Interviewer: The target is a DUF1934 domain-containing protein, with the sequence: MSLRPAEQMPVKIKIKTEIHQDGNKETFEFITFGRYYQKGENSFLQYEEALEEGRINTTVKISGQEVLILRSGVIKMRMRFQEQKTLAGTYETPYGVLQTSASTKRLNKSLNKNTGSLELVYDLQMQGQDSGTYYMTIRYEEDGK

The starting minibinder is: MTTWEEGFEIHQNAMAEASKGHPREKARVEMLDRRWNENAGDLAVRTKTFRQLVLVLMRFYAP

This is the structural model for those sequences.
């Protein structure tokens, strides 16, 4: 049973990204708050980050075979992920647009009534240059449990 | 389409701006810029430099 269409659920979101590049590993992790909802056959996770230089709004659209991550604000990003496919994307800055591609090795999702998780493992290219392997997890749970 | 050299310039400008107020990241961005400029014609060094600048991007804007 899908969640109510149009009604948004407040969520606590934990995002972890581990980046492997040139023998190095770097891990980024943060907790934020946002909203989860379904519209038609798609699920959406939305959150905002307040940075020193401004705000970034992120929407994660989860469809049957695709995850789309859109970010807007001080930067604009559009990245698409489909398991075992290489898909083009963009990173737009005030100084110009960087061309990206994501070669997705793994895309796993588990979307339940009040919690959920998304796992993406992908190789990133930026301007045609291999820019590492990304192990990203996004977990959400209803705020106030 | 943007060349990879133009891509470095775009990326460098964005990271120089983002790193204001962040001394360690600012120093790193400045070092990467110097390495890029001092190693024209050395593809291996420039490729690694580009990759390292992408890590700075991810420190500020990881998805």
């Amino acid at each position: 049973m899908s969640l109510r269409p149009a009604e948004q659920m407040p969520v606590k979101i934990k995002i972890k990204t581990e980046i492997h590049q040139d023998g190095n590993k770097e891990t980024f992790e943060f907790i934020t708050f946002g909203r989860y909802y379904q519209k038609g056959e798609n699920s959406f996770l939305q959150y905002e980050e307040a940075l020193e230089e401004g705000r970034i709004n992120t929407t994660v659209k989860i469809s049957g075979q695709e995850v789309l991550i859109l970010r807007s604000g001080v930067i604009k990003m559009r990245m698409r992920f489909q398991e075992q496919k290489t898909l083009a994307g963009t990173y737009e800055t005030p100084y110009g647009v960087l061309q990206t591609s994501a070669s997705t090795k793994r895309l796993n999702k588990s979307l339940n009534k009040n919690t959920g998780s998304l796992e993406l493992v992908y190789d990133l290219q930026m301007q045609g240059q291999d820019s590492g392997t990304y192990y990203m997890t996004i977990r959400y749970e209803e705020d106030g449990k | 389409m943007t060349t990879w050299e133009e891509g470095f310039e775009i990326h460098q400008n964005a990271m120089a701006e983002a790193s204001k107020g962040h001394p360690r990241e600012k120093a790193r961005v400045e070092m990467l810029d110097r390495r890029w400029n001092e190693n024209a014609g050395d593809l291996a060094v420039r490729t690694k430099t580009f990759r390292q600048l992408v890590l700075v991007l991810m420190r500020f804007y990881a998805p």

Designer: All structures and binding effects here are computed predictions, not experimental measurements.

Interviewer: How does binder Arg51 to Met look for binding?

Designer: Arg51, in helix 3, forms a salt bridge with target Asp22 and hydrogen bonds with Gln21 and the Asp130 backbone. The edit looks very poor: predicted binding deteriorates sharply. The variant cannot be placed reliably on the target, perhaps because methionine lacks arginine's polar tip.

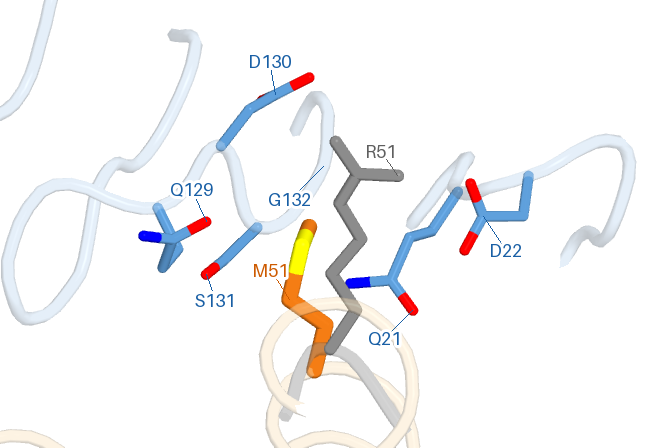
Binder Arg51 to Met, laid onto the earlier pose, with the old side chain gray, the new one orange and target residues including Gln21, Asp22 and Asp130 blue. Here and below, any dashes link polar atoms that lie close in one sampled model; the discussion ignores those that don't recur across predictions.

Interviewer: Binder Gly7, in helix 1, only grazes target Leu98 and Gln127. Will Gly7 to Met let the binder engage more strongly?

Designer: No, the prediction is much weaker engagement, with no dependable bound arrangement. There may be too little room for a long side chain.

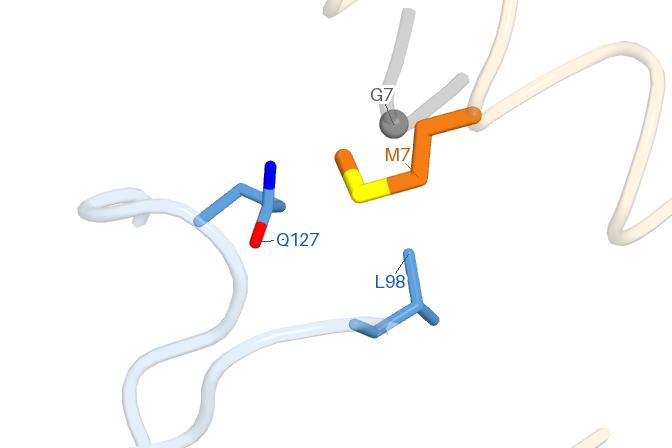
Binder Gly7 to Met, beside target Leu98 and Gln127.

Interviewer: Binder His11, in helix 1, rests against target Leu98. Would you expect His11 to Ile to destabilise the complex?

Designer: No, the complex is predicted to be far more stable, and this becomes the running best. Ile11 still meets Leu98, and binder Thr3 gains packing against target Gln127. A nonpolar side chain probably suits the leucine better than histidine's polar ring.

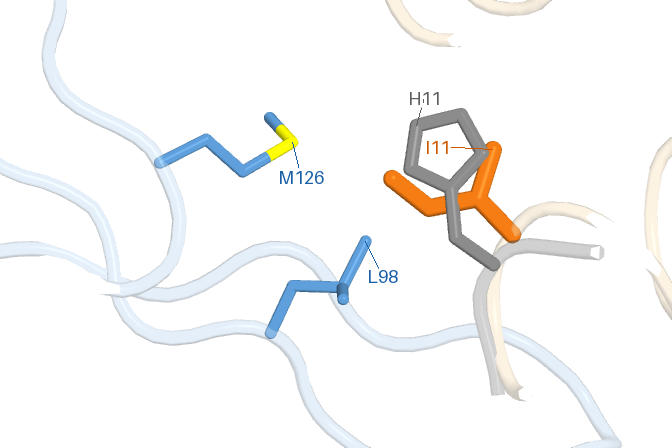
Binder His11 to Ile, beside target Leu98 and Met126.

Interviewer: Does binder Thr3 to Pro reduce the hold on the target?

Designer: Thr3 opens helix 1, touching target Gln127 and bonding to it through the backbone. The modelled hold is essentially unaffected, so the running best stands. Proline keeps the hydrogen bond but loses the packing, and binder Tyr61 leaves target Ile56. Helices often tolerate proline at their start.

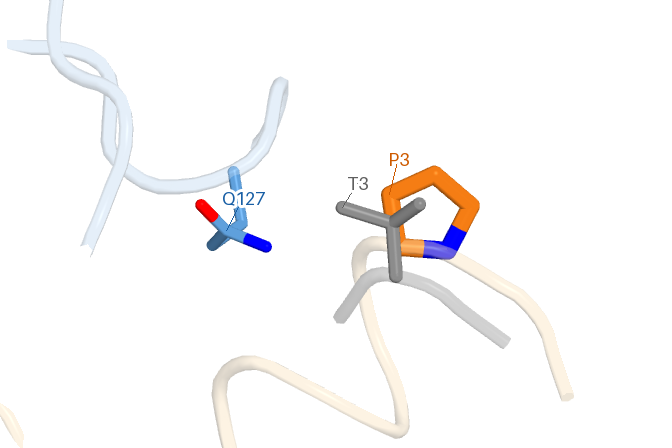
Binder Thr3 to Pro, beside target Gln127.

Interviewer: How does binder Tyr61 to Trp look?

Designer: Tyr61, in helix 3, lies among target Leu51, Glu53, Ile56, Val74 and Ile75, with hydrogen bonds to Glu53, Arg71 and Tyr91. The edit looks unremarkable, with predicted binding about unchanged, so tyrosine stays. Tryptophan keeps Arg71, Val74 and Ile75 and trades the rest for target Thr93 and Pro94, while binder Ala62 loses its bond to Arg71. Gains and losses may cancel.

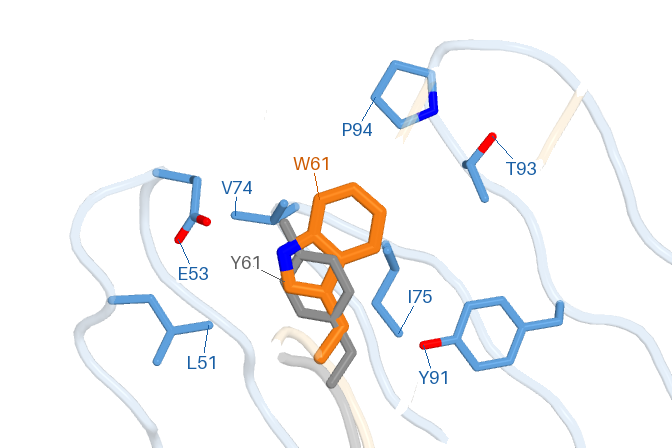
Binder Tyr61 to Trp, among target residues including Glu53, Val74, Ile75, Thr93 and Pro94.

Interviewer: Back at the residue facing target Gln21, Asp22 and Asp130, will binder Arg51 to Lys strengthen engagement?

Designer: No, computed engagement is weaker, and arginine stays. Lysine preserves the Asp22 salt bridge but loses the hydrogen bond to the Asp130 backbone, suggesting that positive charge alone is not enough.

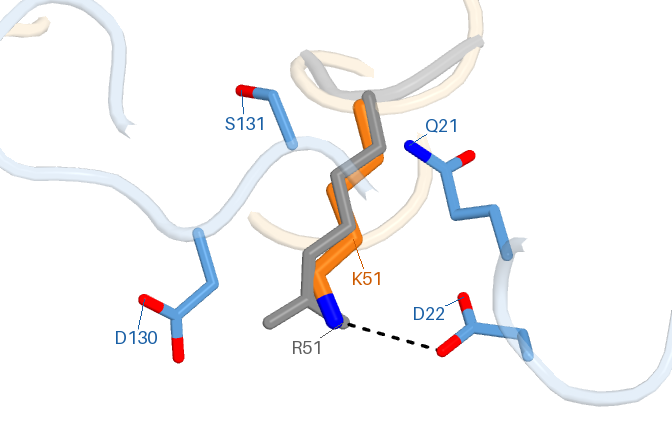
Binder Arg51 to Lys, near target Gln21, Asp22, Asp130 and Ser131.

Interviewer: Binder Ile10, in helix 1, sits against target Tyr95, Gly96 and Leu98. Would Ile10 to Gln destabilise the complex?

Designer: Yes, the predicted destabilisation is large, so the edit is dropped. Glutamine keeps those neighbours and even adds a hydrogen bond to the target Val97 backbone, though binder Thr3, Glu17 and Arg51 lose interactions. The new bond probably cannot repay the cost of burying a polar amide.

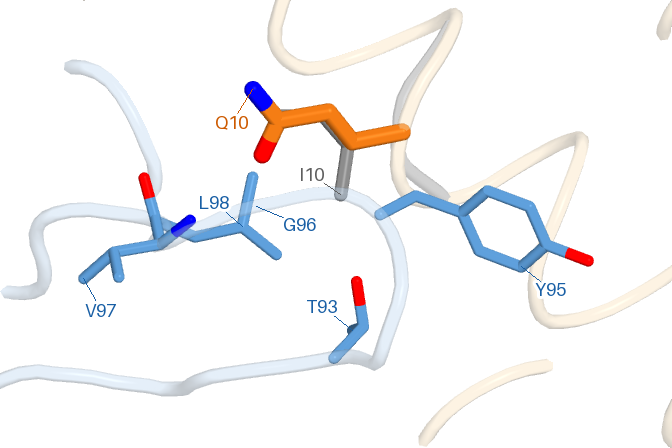
Binder Ile10 to Gln, near target Tyr95, Gly96, Val97 and Leu98.

Interviewer: Binder Phe50, in helix 3, covers target Met126 and Gln129. Does Phe50 to Leu loosen the hold?

Designer: Yes, the modelled hold is reduced, and phenylalanine stays. Leucine touches Gln129 but not Met126, so the ring's longer reach seems useful.

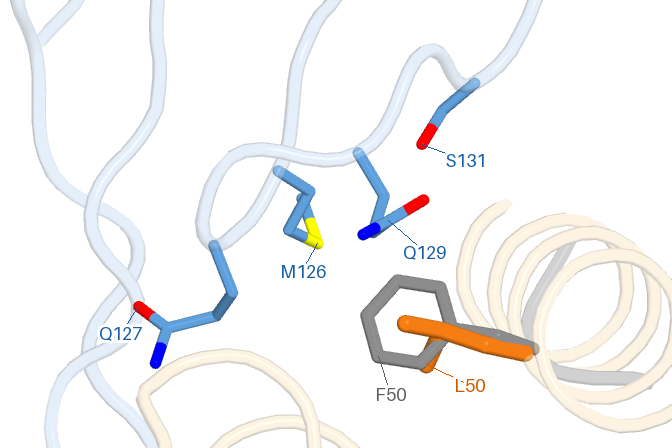
Binder Phe50 to Leu, near target Met126, Gln127 and Gln129.

Interviewer: In helix 1, binder Ile11 touches target Leu98, and binder Asn13 touches target Tyr95. How do Ile11 to Phe and Asn13 to Ile look together?

Designer: Very poor; predicted binding falls steeply, and neither is kept. Ile13 reaches target Tyr95, Gly96 and Leu98, but Phe11 makes no lasting contact and binder Thr3 lets go of target Gln127. The ring may fit badly, though the two effects cannot be separated.

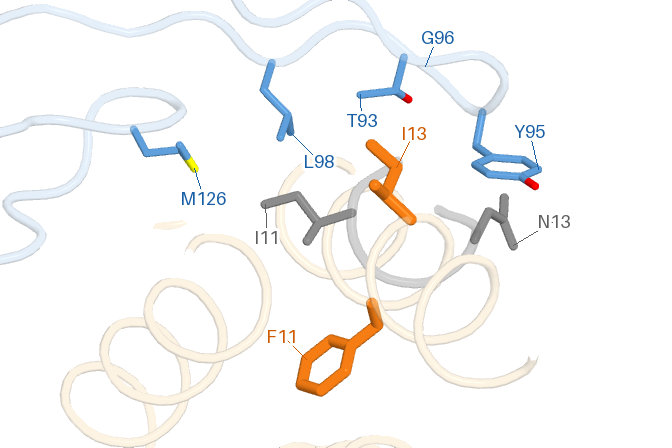
Binder Ile11 to Phe and Asn13 to Ile, near target Tyr95, Gly96 and Leu98.

Interviewer: Binder Leu57, in helix 3, meets target Tyr91 and Met126. Will Leu57 to Met make the binder engage more strongly?

Designer: No, about as strongly in the prediction, so leucine remains. Methionine keeps Tyr91 and swaps Met126 for target Leu98, plausibly an even exchange of nonpolar contacts.

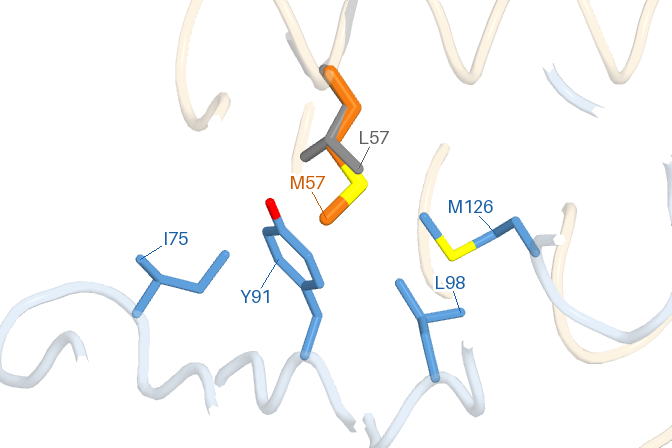
Binder Leu57 to Met, among target Ile75, Tyr91, Leu98 and Met126.

Interviewer: Would you expect binder Lys20 to Ile with Arg51 to Val to destabilise the complex?

Designer: Lys20 is a loop residue without a regular target partner, while Arg51 engages target Gln21, Asp22 and Asp130. Yes, expected stability drops greatly, and both edits are discarded. Ile20 also finds no partner. Val51 touches target Gln21 and Ser131 but forms neither the salt bridge nor the hydrogen bond. That loss is a plausible cause, although Ile20 could contribute.

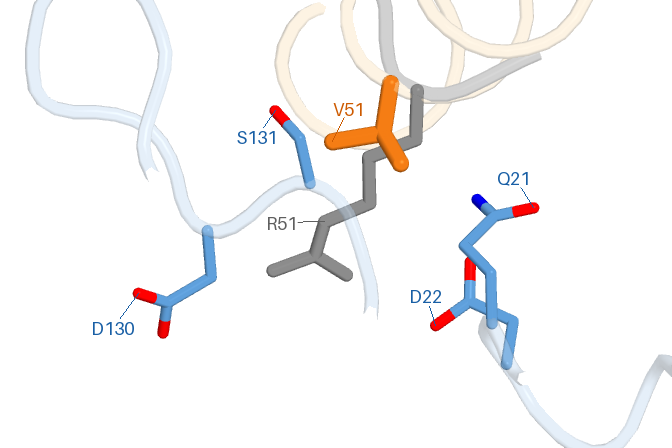
Binder Arg51 to Val, near target Gln21, Asp22, Asp130 and Ser131.

Interviewer: Binder Ala18, in helix 1, just brushes target Glu53, and binder Leu57 leans on target Tyr91 and Met126. Does Ala18 to Glu with Leu57 to Ser reduce the hold?

Designer: Yes, the computed hold weakens, so the running best stands. Glu18 bonds to the backbone of target Glu52 and Glu53, but both it and binder Glu17 sit near Glu53's negative charge. Ser57 loses steady contact with the target. Repulsion, lost nonpolar packing or both could be responsible.

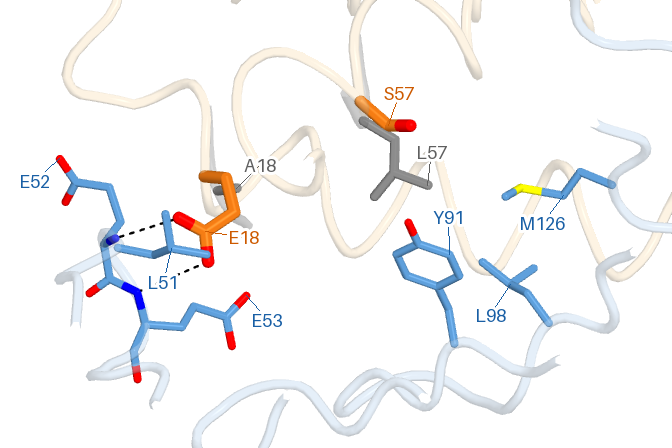
Binder Ala18 to Glu and Leu57 to Ser, with target residues including Glu52, Glu53, Tyr91 and Met126.

Interviewer: Binder Thr3 contacts target Gln127, and binder Ala62, in the tail, makes a backbone hydrogen bond to target Arg71. How does Thr3 to Pro look alongside Ala62 to Gly?

Designer: Promising: predicted binding improves, and both enter the running best. Pro3 keeps the Gln127 bond, and Gly62 bonds to target Arg71 and Tyr91. Binder Pro63 gains target Thr17, Arg71 and Tyr134, while binder Tyr61 gives up some interactions. Since Thr3 to Pro alone is neutral, the gain points to glycine, alone or with proline. Its flexibility may let the tail settle better.

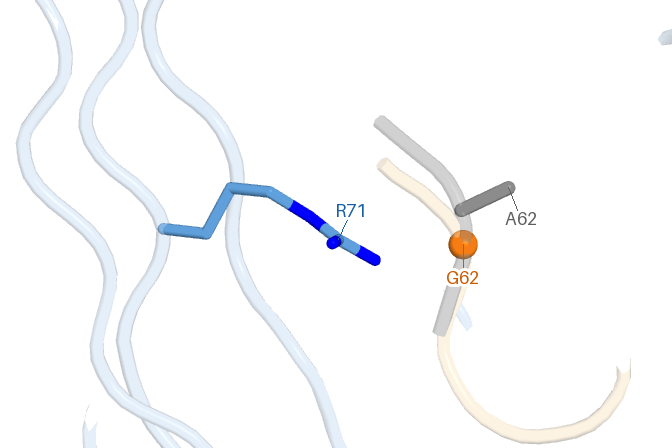
Binder Ala62 to Gly, beside target Arg71.

Interviewer: Binder Ile11 touches target Leu98, and binder Arg51 now meets target Gln21, Asp22, Asp130 and Ser131. Would Ile11 to Met with Arg51 to Ala destabilise the complex?

Designer: Yes, severely according to the prediction, so neither carries forward. No trustworthy bound structure emerges to explain it. Losing the polar side chain at position 51 would fit the earlier variants, but Met11 may share the blame.

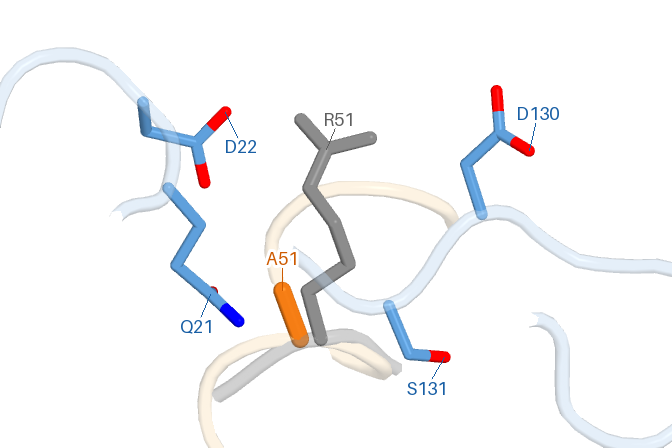
Binder Arg51 to Ala, laid onto the earlier pose near target Gln21, Asp22, Asp130 and Ser131.

Interviewer: Does binder Arg51 to Asn with Pro63 to Thr weaken the hold?

Designer: Arg51 has those same partners, and the terminal Pro63 lies against target Thr17, Tyr134 and Met136 while bonding to Arg71. No, the modelled hold is about the same, and the running best is unchanged. Asn51 lacks the salt bridge but hydrogen bonds to target Gln21, Ser131 and the Asp130 backbone. Thr63 retains only Tyr134. Hydrogen bonds may substitute for charge at position 51, though the paired edit leaves that uncertain.

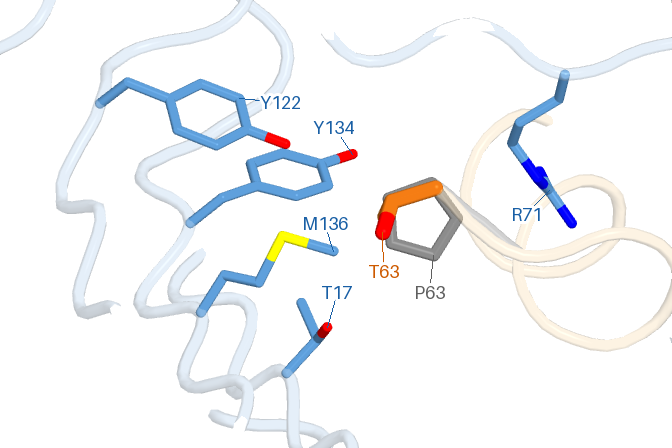
Binder Pro63 to Thr, near target Thr17, Arg71, Tyr134 and Met136.

Interviewer: Binder Trp4, in helix 1, rests on target Gln129. Will Trp4 to Leu give stronger engagement?

Designer: Yes, predicted engagement is stronger, and Leu4 joins the running best. It keeps Gln129, while binder Pro3 and Phe50 gain packing with target Gln127, and binder Ala14 with target Tyr95. The smaller side chain may let nearby residues seat more closely.

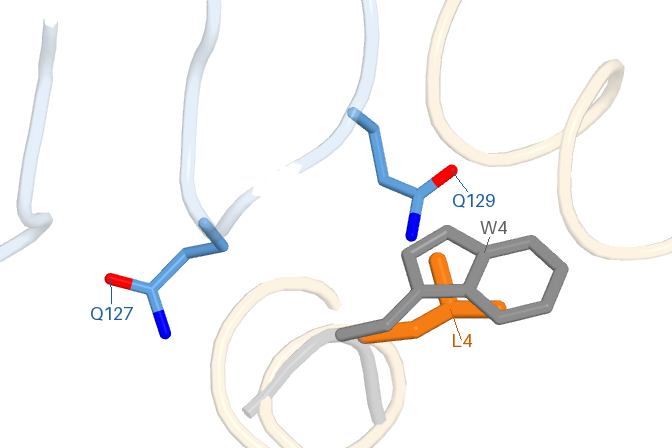
Binder Trp4 to Leu, beside target Gln127 and Gln129.

Interviewer: Binder Asn13 touches target Tyr95. Would you expect Asn13 to Asp to destabilise the complex?

Designer: No, computed stability stays about the same, and asparagine remains. Aspartate has a similar shape and still touches Tyr95, so the charge appears tolerated.

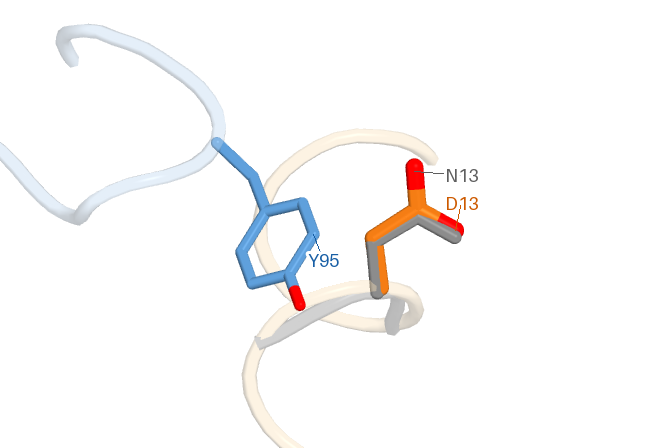
Binder Asn13 to Asp, beside target Tyr95.

Interviewer: Which design ranks best overall?

Designer: The one combining Thr3 to Pro, Trp4 to Leu, His11 to Ile and Ala62 to Gly. It is predicted to bind far better than the start, with a confidently modelled interface. Its sequence is: MTPLEEGFEIIQNAMAEASKGHPREKARVEMLDRRWNENAGDLAVRTKTFRQLVLVLMRFYGP

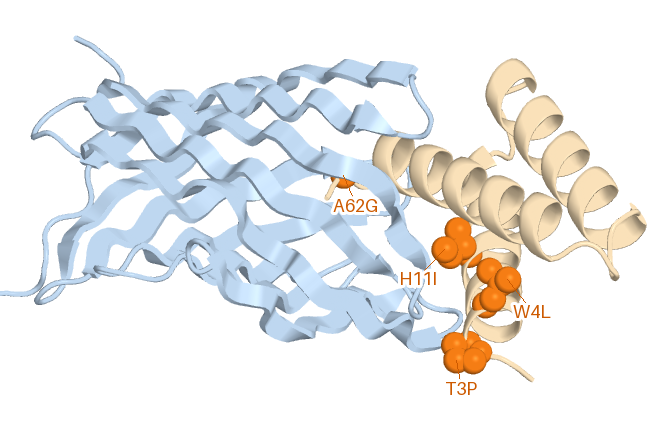
The whole final complex, with the target pale blue, the binder pale orange and side chains that differ from the start as orange spheres.

Interviewer: What does this target want from a binder?

Designer: The predictions favor isoleucine at binder positions 10 and 11 against target Leu98, phenylalanine at 50 against target Met126, and leucine or methionine at 57 against target Tyr91. Binder position 61 accepts tyrosine or tryptophan beside target Val74 and Ile75. Position 51 suits a hydrogen-bonding side chain near target Gln21, Asp22 and Asp130: arginine, or possibly asparagine. Toward the binder's ends, they favor leucine at 4 and glycine at 62, the latter seen together with proline at 3.

On the binder, they disfavor methionine at 7, glutamine at 10, leucine at 50, and lysine or nonpolar residues at 51. With less certainty, because the evidence involves paired edits, they also argue against a bulky ring at 11, serine at 57 and added negative charge beside target Glu53.